Mutating a minibinder against a transcriptional regulator from Amnimonas aquatica

Target sequence: MDRAYTAPVSPVEQLQAAAAEYLKFYLDYPDYFRLLAFPPEQARNAASVEMNAQIARRVDEQNERMVNALRTGMDAGLIRPADPRELATALWASWNGMISLGWRNDSLRRDPESLRKLIELATGVISAGLLLPETRAR

Starting binder sequence: SEPREILKRFLKKDPLSPAFSGDEPVDEALRALLEALRAAEDGEPDDDEVRAAAEDLSEPAEGLKSMDENLPLQIFFIAVQAELAETR

The target was an HTH-type transcriptional regulator MT1864/Rv1816-like C-terminal domain-containing protein from Amnimonas aquatica, or possibly one domain of it. Its mostly helical site included aromatic residues (F25, Y29, Y32), other nonpolar residues (L35, L36, P40, M51) and charged residues (E21, D31, R58, R65).

The 88-residue helical binder began without a reliably predicted position on the target. Each candidate was made from, and compared with, the best design so far, called the parent. All structures and changes in binding were computed, and none was checked by experiment.

The first candidate, I78Y/A82F, came out behind in the prediction. It put two aromatic side chains on binder helix 5. Neither it nor the parent could be placed on the target with confidence, so there were no contacts to explain the difference.

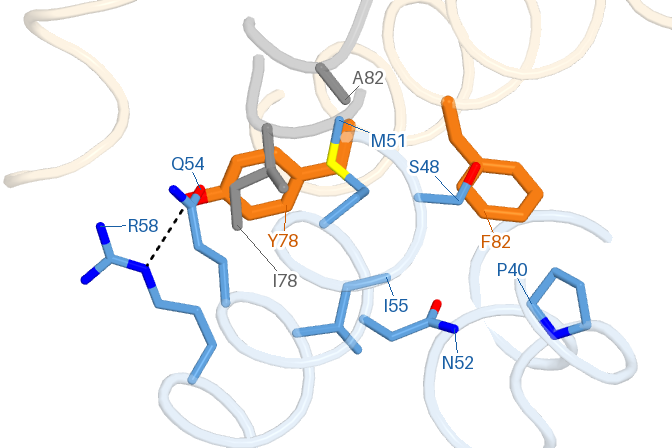
I78Y/A82F near target M51, Q54 and I55, with old side chains in gray, new ones in orange and target residues in blue. These views use one predicted model apiece and draw its polar contacts as dashes; the discussion ignores those that don't recur across predictions.

F10L/I75L improved predicted binding and became the parent. The binder now took up a defined position, with L10 in helix 1 against target D31 and Y32, and L75 in helix 5 against target Y32 and L36. Both positions stayed hydrophobic, which suggested a better fit of shape around Y32, though neither leucine was tested alone.

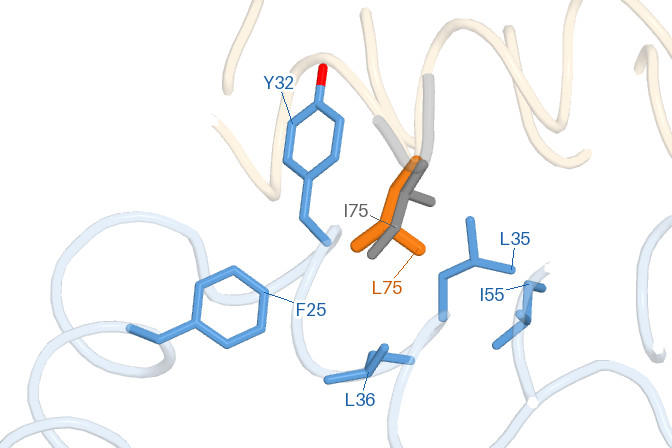
I75L among target F25, Y32, L35 and L36.

With R9V/D14V/A82Q/E86R, predicted affinity was far lower. In the parent, A82 lay against target M51 and E86 hydrogen-bonded to target N45, while R9 only grazed the target and D14 had no stable contact. The candidate lost its defined position. Crowding at M51 or the charge reversal at binder position 86 could have contributed.

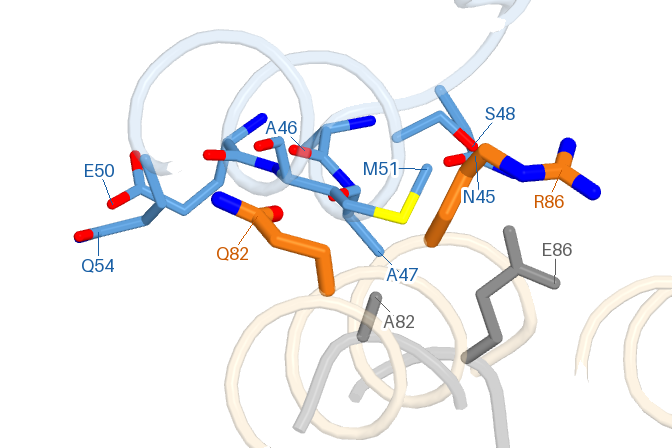
A82Q/E86R overlaid on the parent's pose, near target N45, A47 and M51.

E2L/P72A was much less likely to bind, by the model. Binder E2 had touched target P40, and P72 in helix 5 had rested against the rings of target F25, Y29 and Y32. No reliable complex remained, and the loss could not be assigned to either mutation.

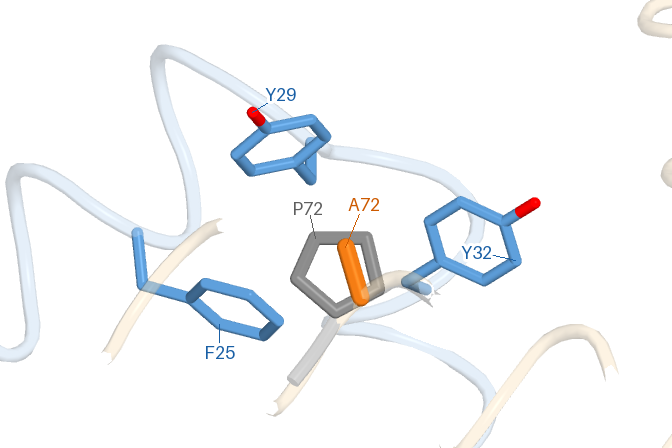
P72A beside target F25, Y29 and Y32.

I6Q/K13P/D14R/P72A sharply reduced predicted binding. Binder I6 had been nestled against target L35, P40 and M51, and the candidate had no dependable placement. Polar glutamine may have suited that patch poorly, and a proline may have disturbed helix 2, but four simultaneous mutations left the cause open.

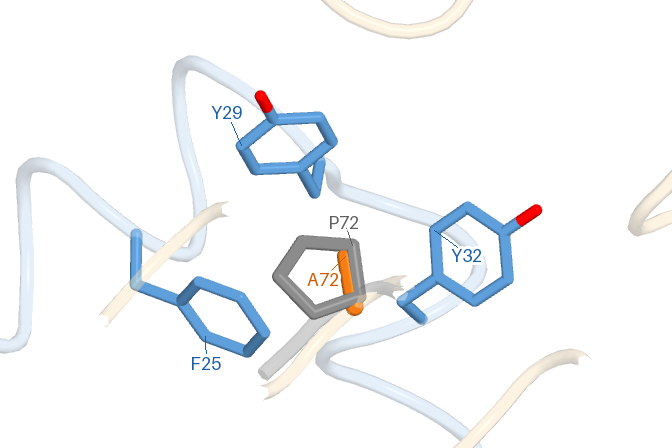
P72A with target F25, Y29 and Y32.

A19L was expected to help and was carried forward. Alanine at this position in helix 2 had made no lasting contact, whereas leucine reached target Y32. The added nonpolar contact probably accounted for the gain, which came even though binder D14 now sat near the like charge of target D31.

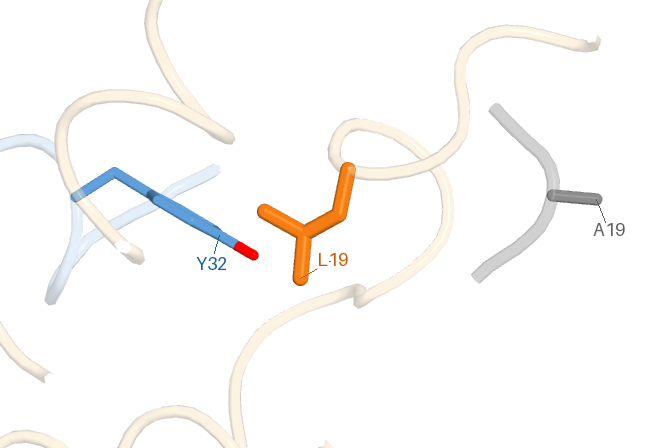
A19L beside target Y32, with the old binder overlaid on the new pose.

P15N came out ahead in the prediction and became the parent. The proline in helix 2 had lain against target Y29. Asparagine kept the backbone hydrogen bond to target Y32, touched both Y32 and D31, and added a hydrogen bond to D31. Binder R9 also settled against D31, and binder D14 was no longer close to it. A hydrogen-bond donor seemed to suit this acidic spot.

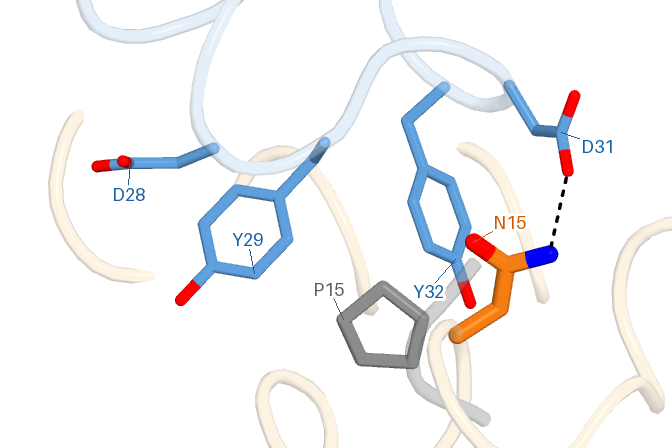
P15N near target D28, Y29, D31 and Y32.

E2D/Q74E left predicted binding about unchanged, so the parent stayed. Binder D2 touched target P40, and E74 replaced glutamine's hydrogen bond to target R58 with a salt bridge. Meanwhile, binder D68 came near target E21. That repulsion, or the cost of taking water away from a charge, may have offset the new pairing.

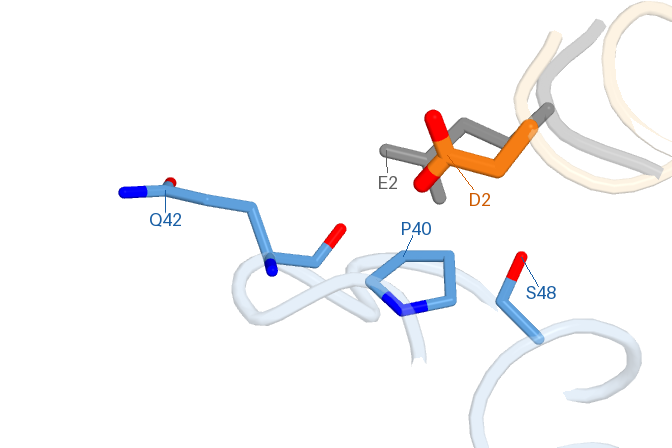
E2D near target P40, Q42 and S48.

E86D came out roughly level in the prediction and was not kept. The shorter acid, near the end of helix 5, preserved the hydrogen bond to target N45 and touched target A47. Either length apparently served.

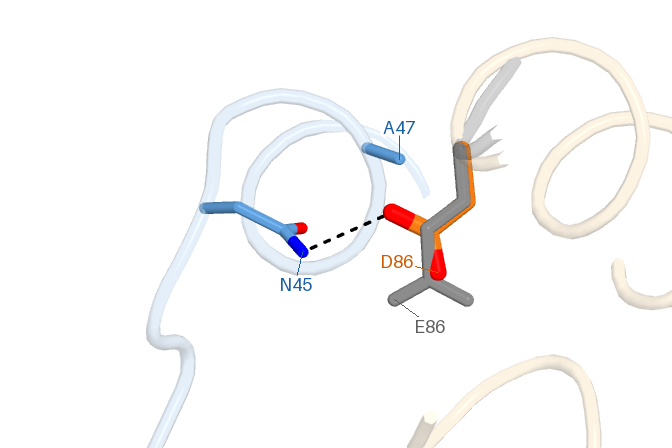
E86D beside target N45 and A47.

L75H was expected to hurt badly. Leucine had fitted against target Y32 and L36, and with histidine the binder could no longer be placed reliably. This single mutation showed how sensitive position 75 was, probably because a rigid, polar ring matched its hydrophobic surroundings poorly.

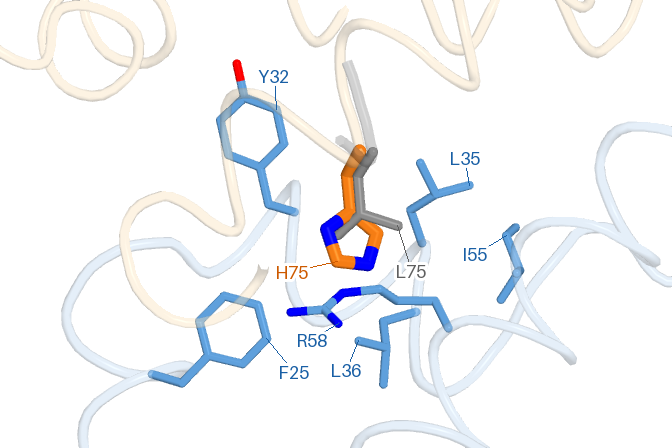
L75H among target F25, Y32, L35 and L36.

For D68N/E69L, predicted affinity was higher, and both mutations were kept. Binder D68 had only brushed target R65, and neither new residue in helix 5 made a consistent contact, so contacts did not explain the gain. Removing two negative charges may have helped indirectly.

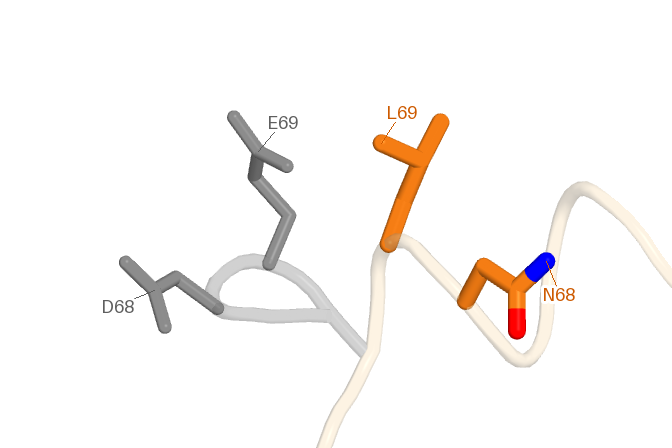
D68N/E69L with the old binder overlaid on the new pose and no target residue near enough to draw.

I6M/L10Q/L19F/F76Y fell far behind in the prediction. In the parent, I6 met target L35, P40 and M51, while L10, L19 and, marginally, F76 surrounded target Y32. The defined complex disappeared. Added polarity and bulk around Y32 were a plausible cause, although no mutation was isolated.

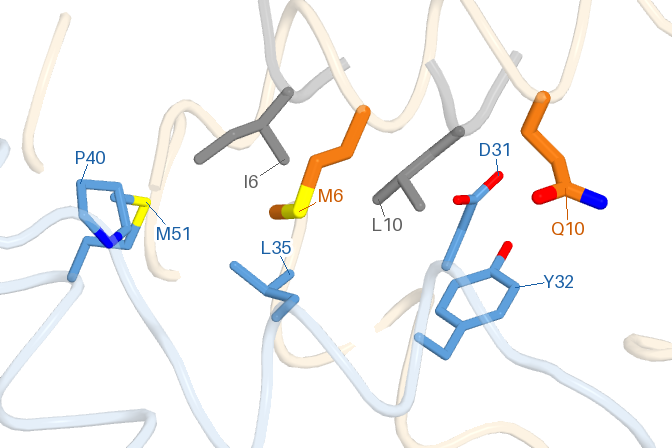
I6M/L10Q overlaid on the parent's pose, near target D31, Y32, L35, P40 and M51.

Predicted binding was greatly reduced by E2L/D42R/P45V/Q74D. Binder position 2 still touched target P40, and D74 exchanged a hydrogen bond to target R58 for a salt bridge. Binder positions 42, in helix 3, and 45, in a loop, had no stable contact before or after. The contacts did not account for so large a loss.

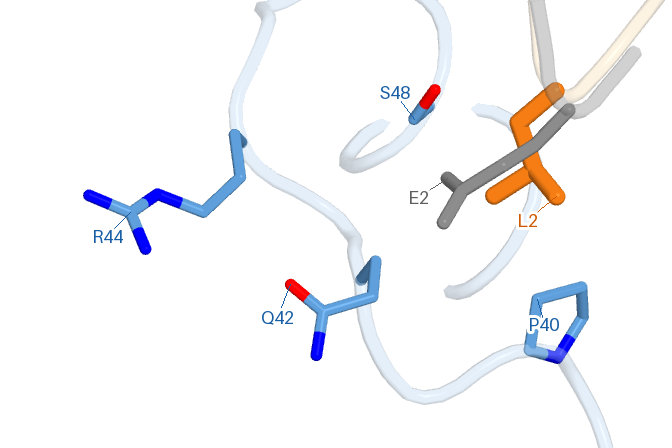
E2L near target P40, Q42, R44 and S48.

By the model, P3G/P72I/L75Y/I78M was far less likely to bind. It altered three helix 5 residues that had covered target F25, Y29, Y32, L36, M51 and Q54, and it left no trustworthy complex. The larger or longer replacements may have overfilled that surface, while glycine may have loosened helix 1.

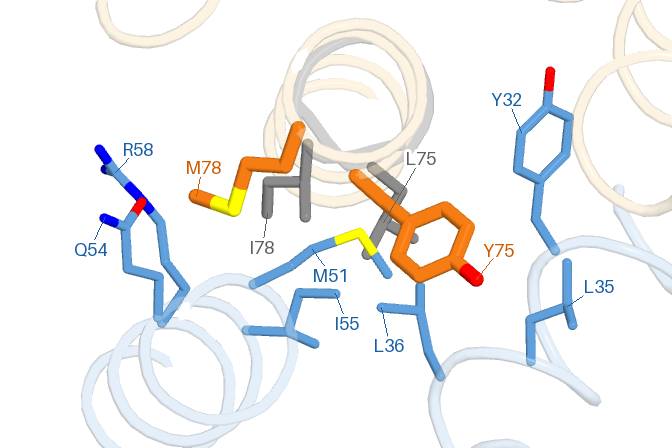
L75Y/I78M near target Y32, L36, M51 and Q54.

L19I/E49A/G63R/P72A raised predicted affinity and became the parent. Binder I19 reached target Y29 as well as Y32, and A72 kept both tyrosines while giving up target F25. Binder N68 and L75 took up contact with F25, and binder P18 gained a backbone hydrogen bond to Y29. Positions 49 and 63, in helix 4, made no regular contact. Repacking around the aromatic rings was a possible explanation. P72A had appeared in two rejected candidates, but it was tolerated in this combination.

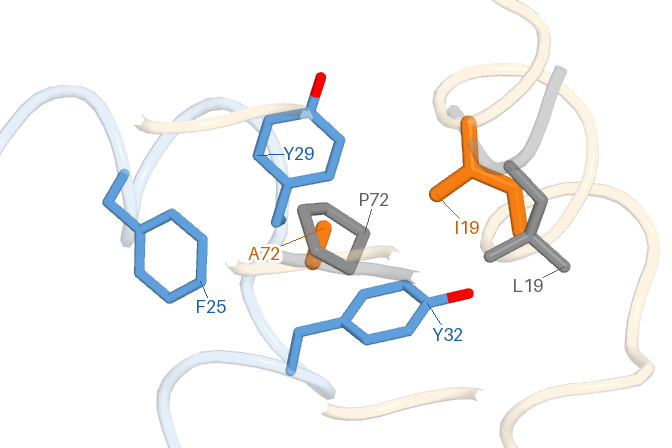
L19I/P72A beside target F25, Y29 and Y32.

F77I was more likely to bind, by the model, and was retained. Neither side chain at this helix 5 position held a contact with the target. Elsewhere, binder E62 gained a salt bridge to target R58 and binder L69 met target Y29, while the P18 hydrogen bond was lost. The smaller residue may have let the binder's helices settle differently.

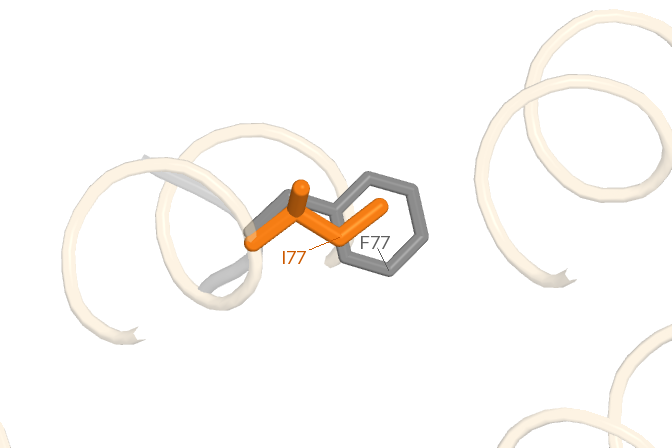
F77I, with no target residue near enough to draw.

With L71D, predicted affinity was about the same, and the parent stayed. Leucine in helix 5 had touched target F25 and L36. Aspartate kept F25 and formed a salt bridge to target R58 and a hydrogen bond to target Q62. However, binder Q74 lost its hydrogen bond to R58 and binder L75 lost F25, so gains and losses appeared to cancel.

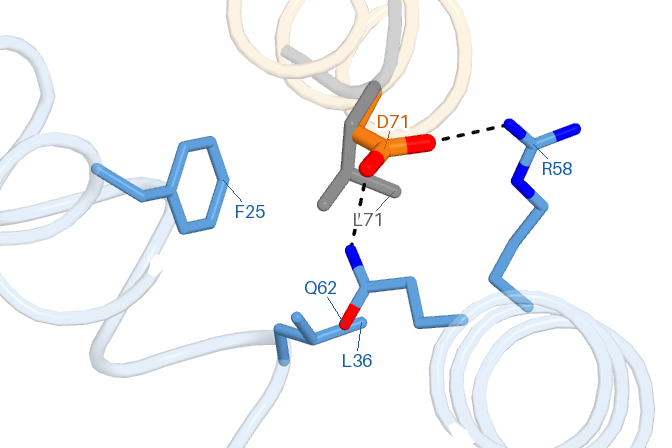
L71D near target F25, L36, R58 and Q62.

The best design was the F77I candidate, which carried F10L/P15N/A19I/E49A/G63R/D68N/E69L/P72A/I75L/F77I relative to the start. Its predicted binding was greatly improved, and its interface was modelled with confidence.

Final binder sequence: SEPREILKRLLKKDNLSPIFSGDEPVDEALRALLEALRAAEDGEPDDDAVRAAAEDLSEPAERLKSMNLNLALQLFIIAVQAELAETR

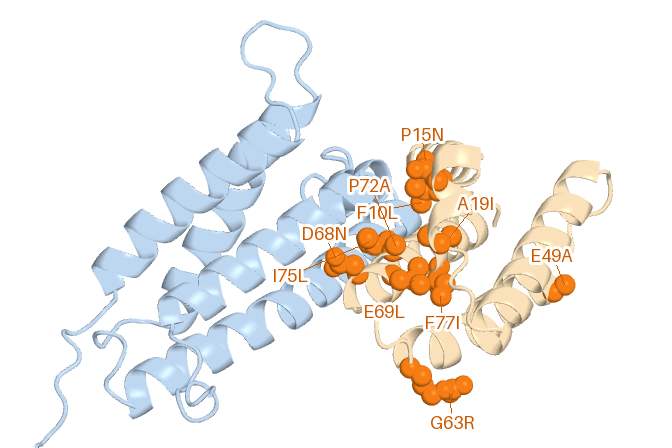
The final complex, with the target in pale blue, the binder in pale orange and side chains that differ from the start as orange spheres.

The predictions favored a binder that surrounded target Y32, and neighboring F25, Y29 and L36, with mostly aliphatic side chains: leucine at binder positions 10 and 75, leucine or isoleucine at 19, and a compact residue at 72, supported by L69, L71 and F76. Binder I6, I78 and A82 extended this nonpolar surface over target M51. Among polar contacts, the favored design had asparagine at 15 bonding to target D31, and Q74 and E62 engaging target R58.

The predictions most clearly disfavored histidine at 75. Less certainly, because the mutations came in groups, they disfavored glutamine at 6 or 10, leucine at 2, and larger residues at 75, 78 or 82. Candidates with an acid at 71 or 74 formed salt bridges to target R58 without any gain in predicted binding, so a new charge pair had to be weighed against the contacts it displaced.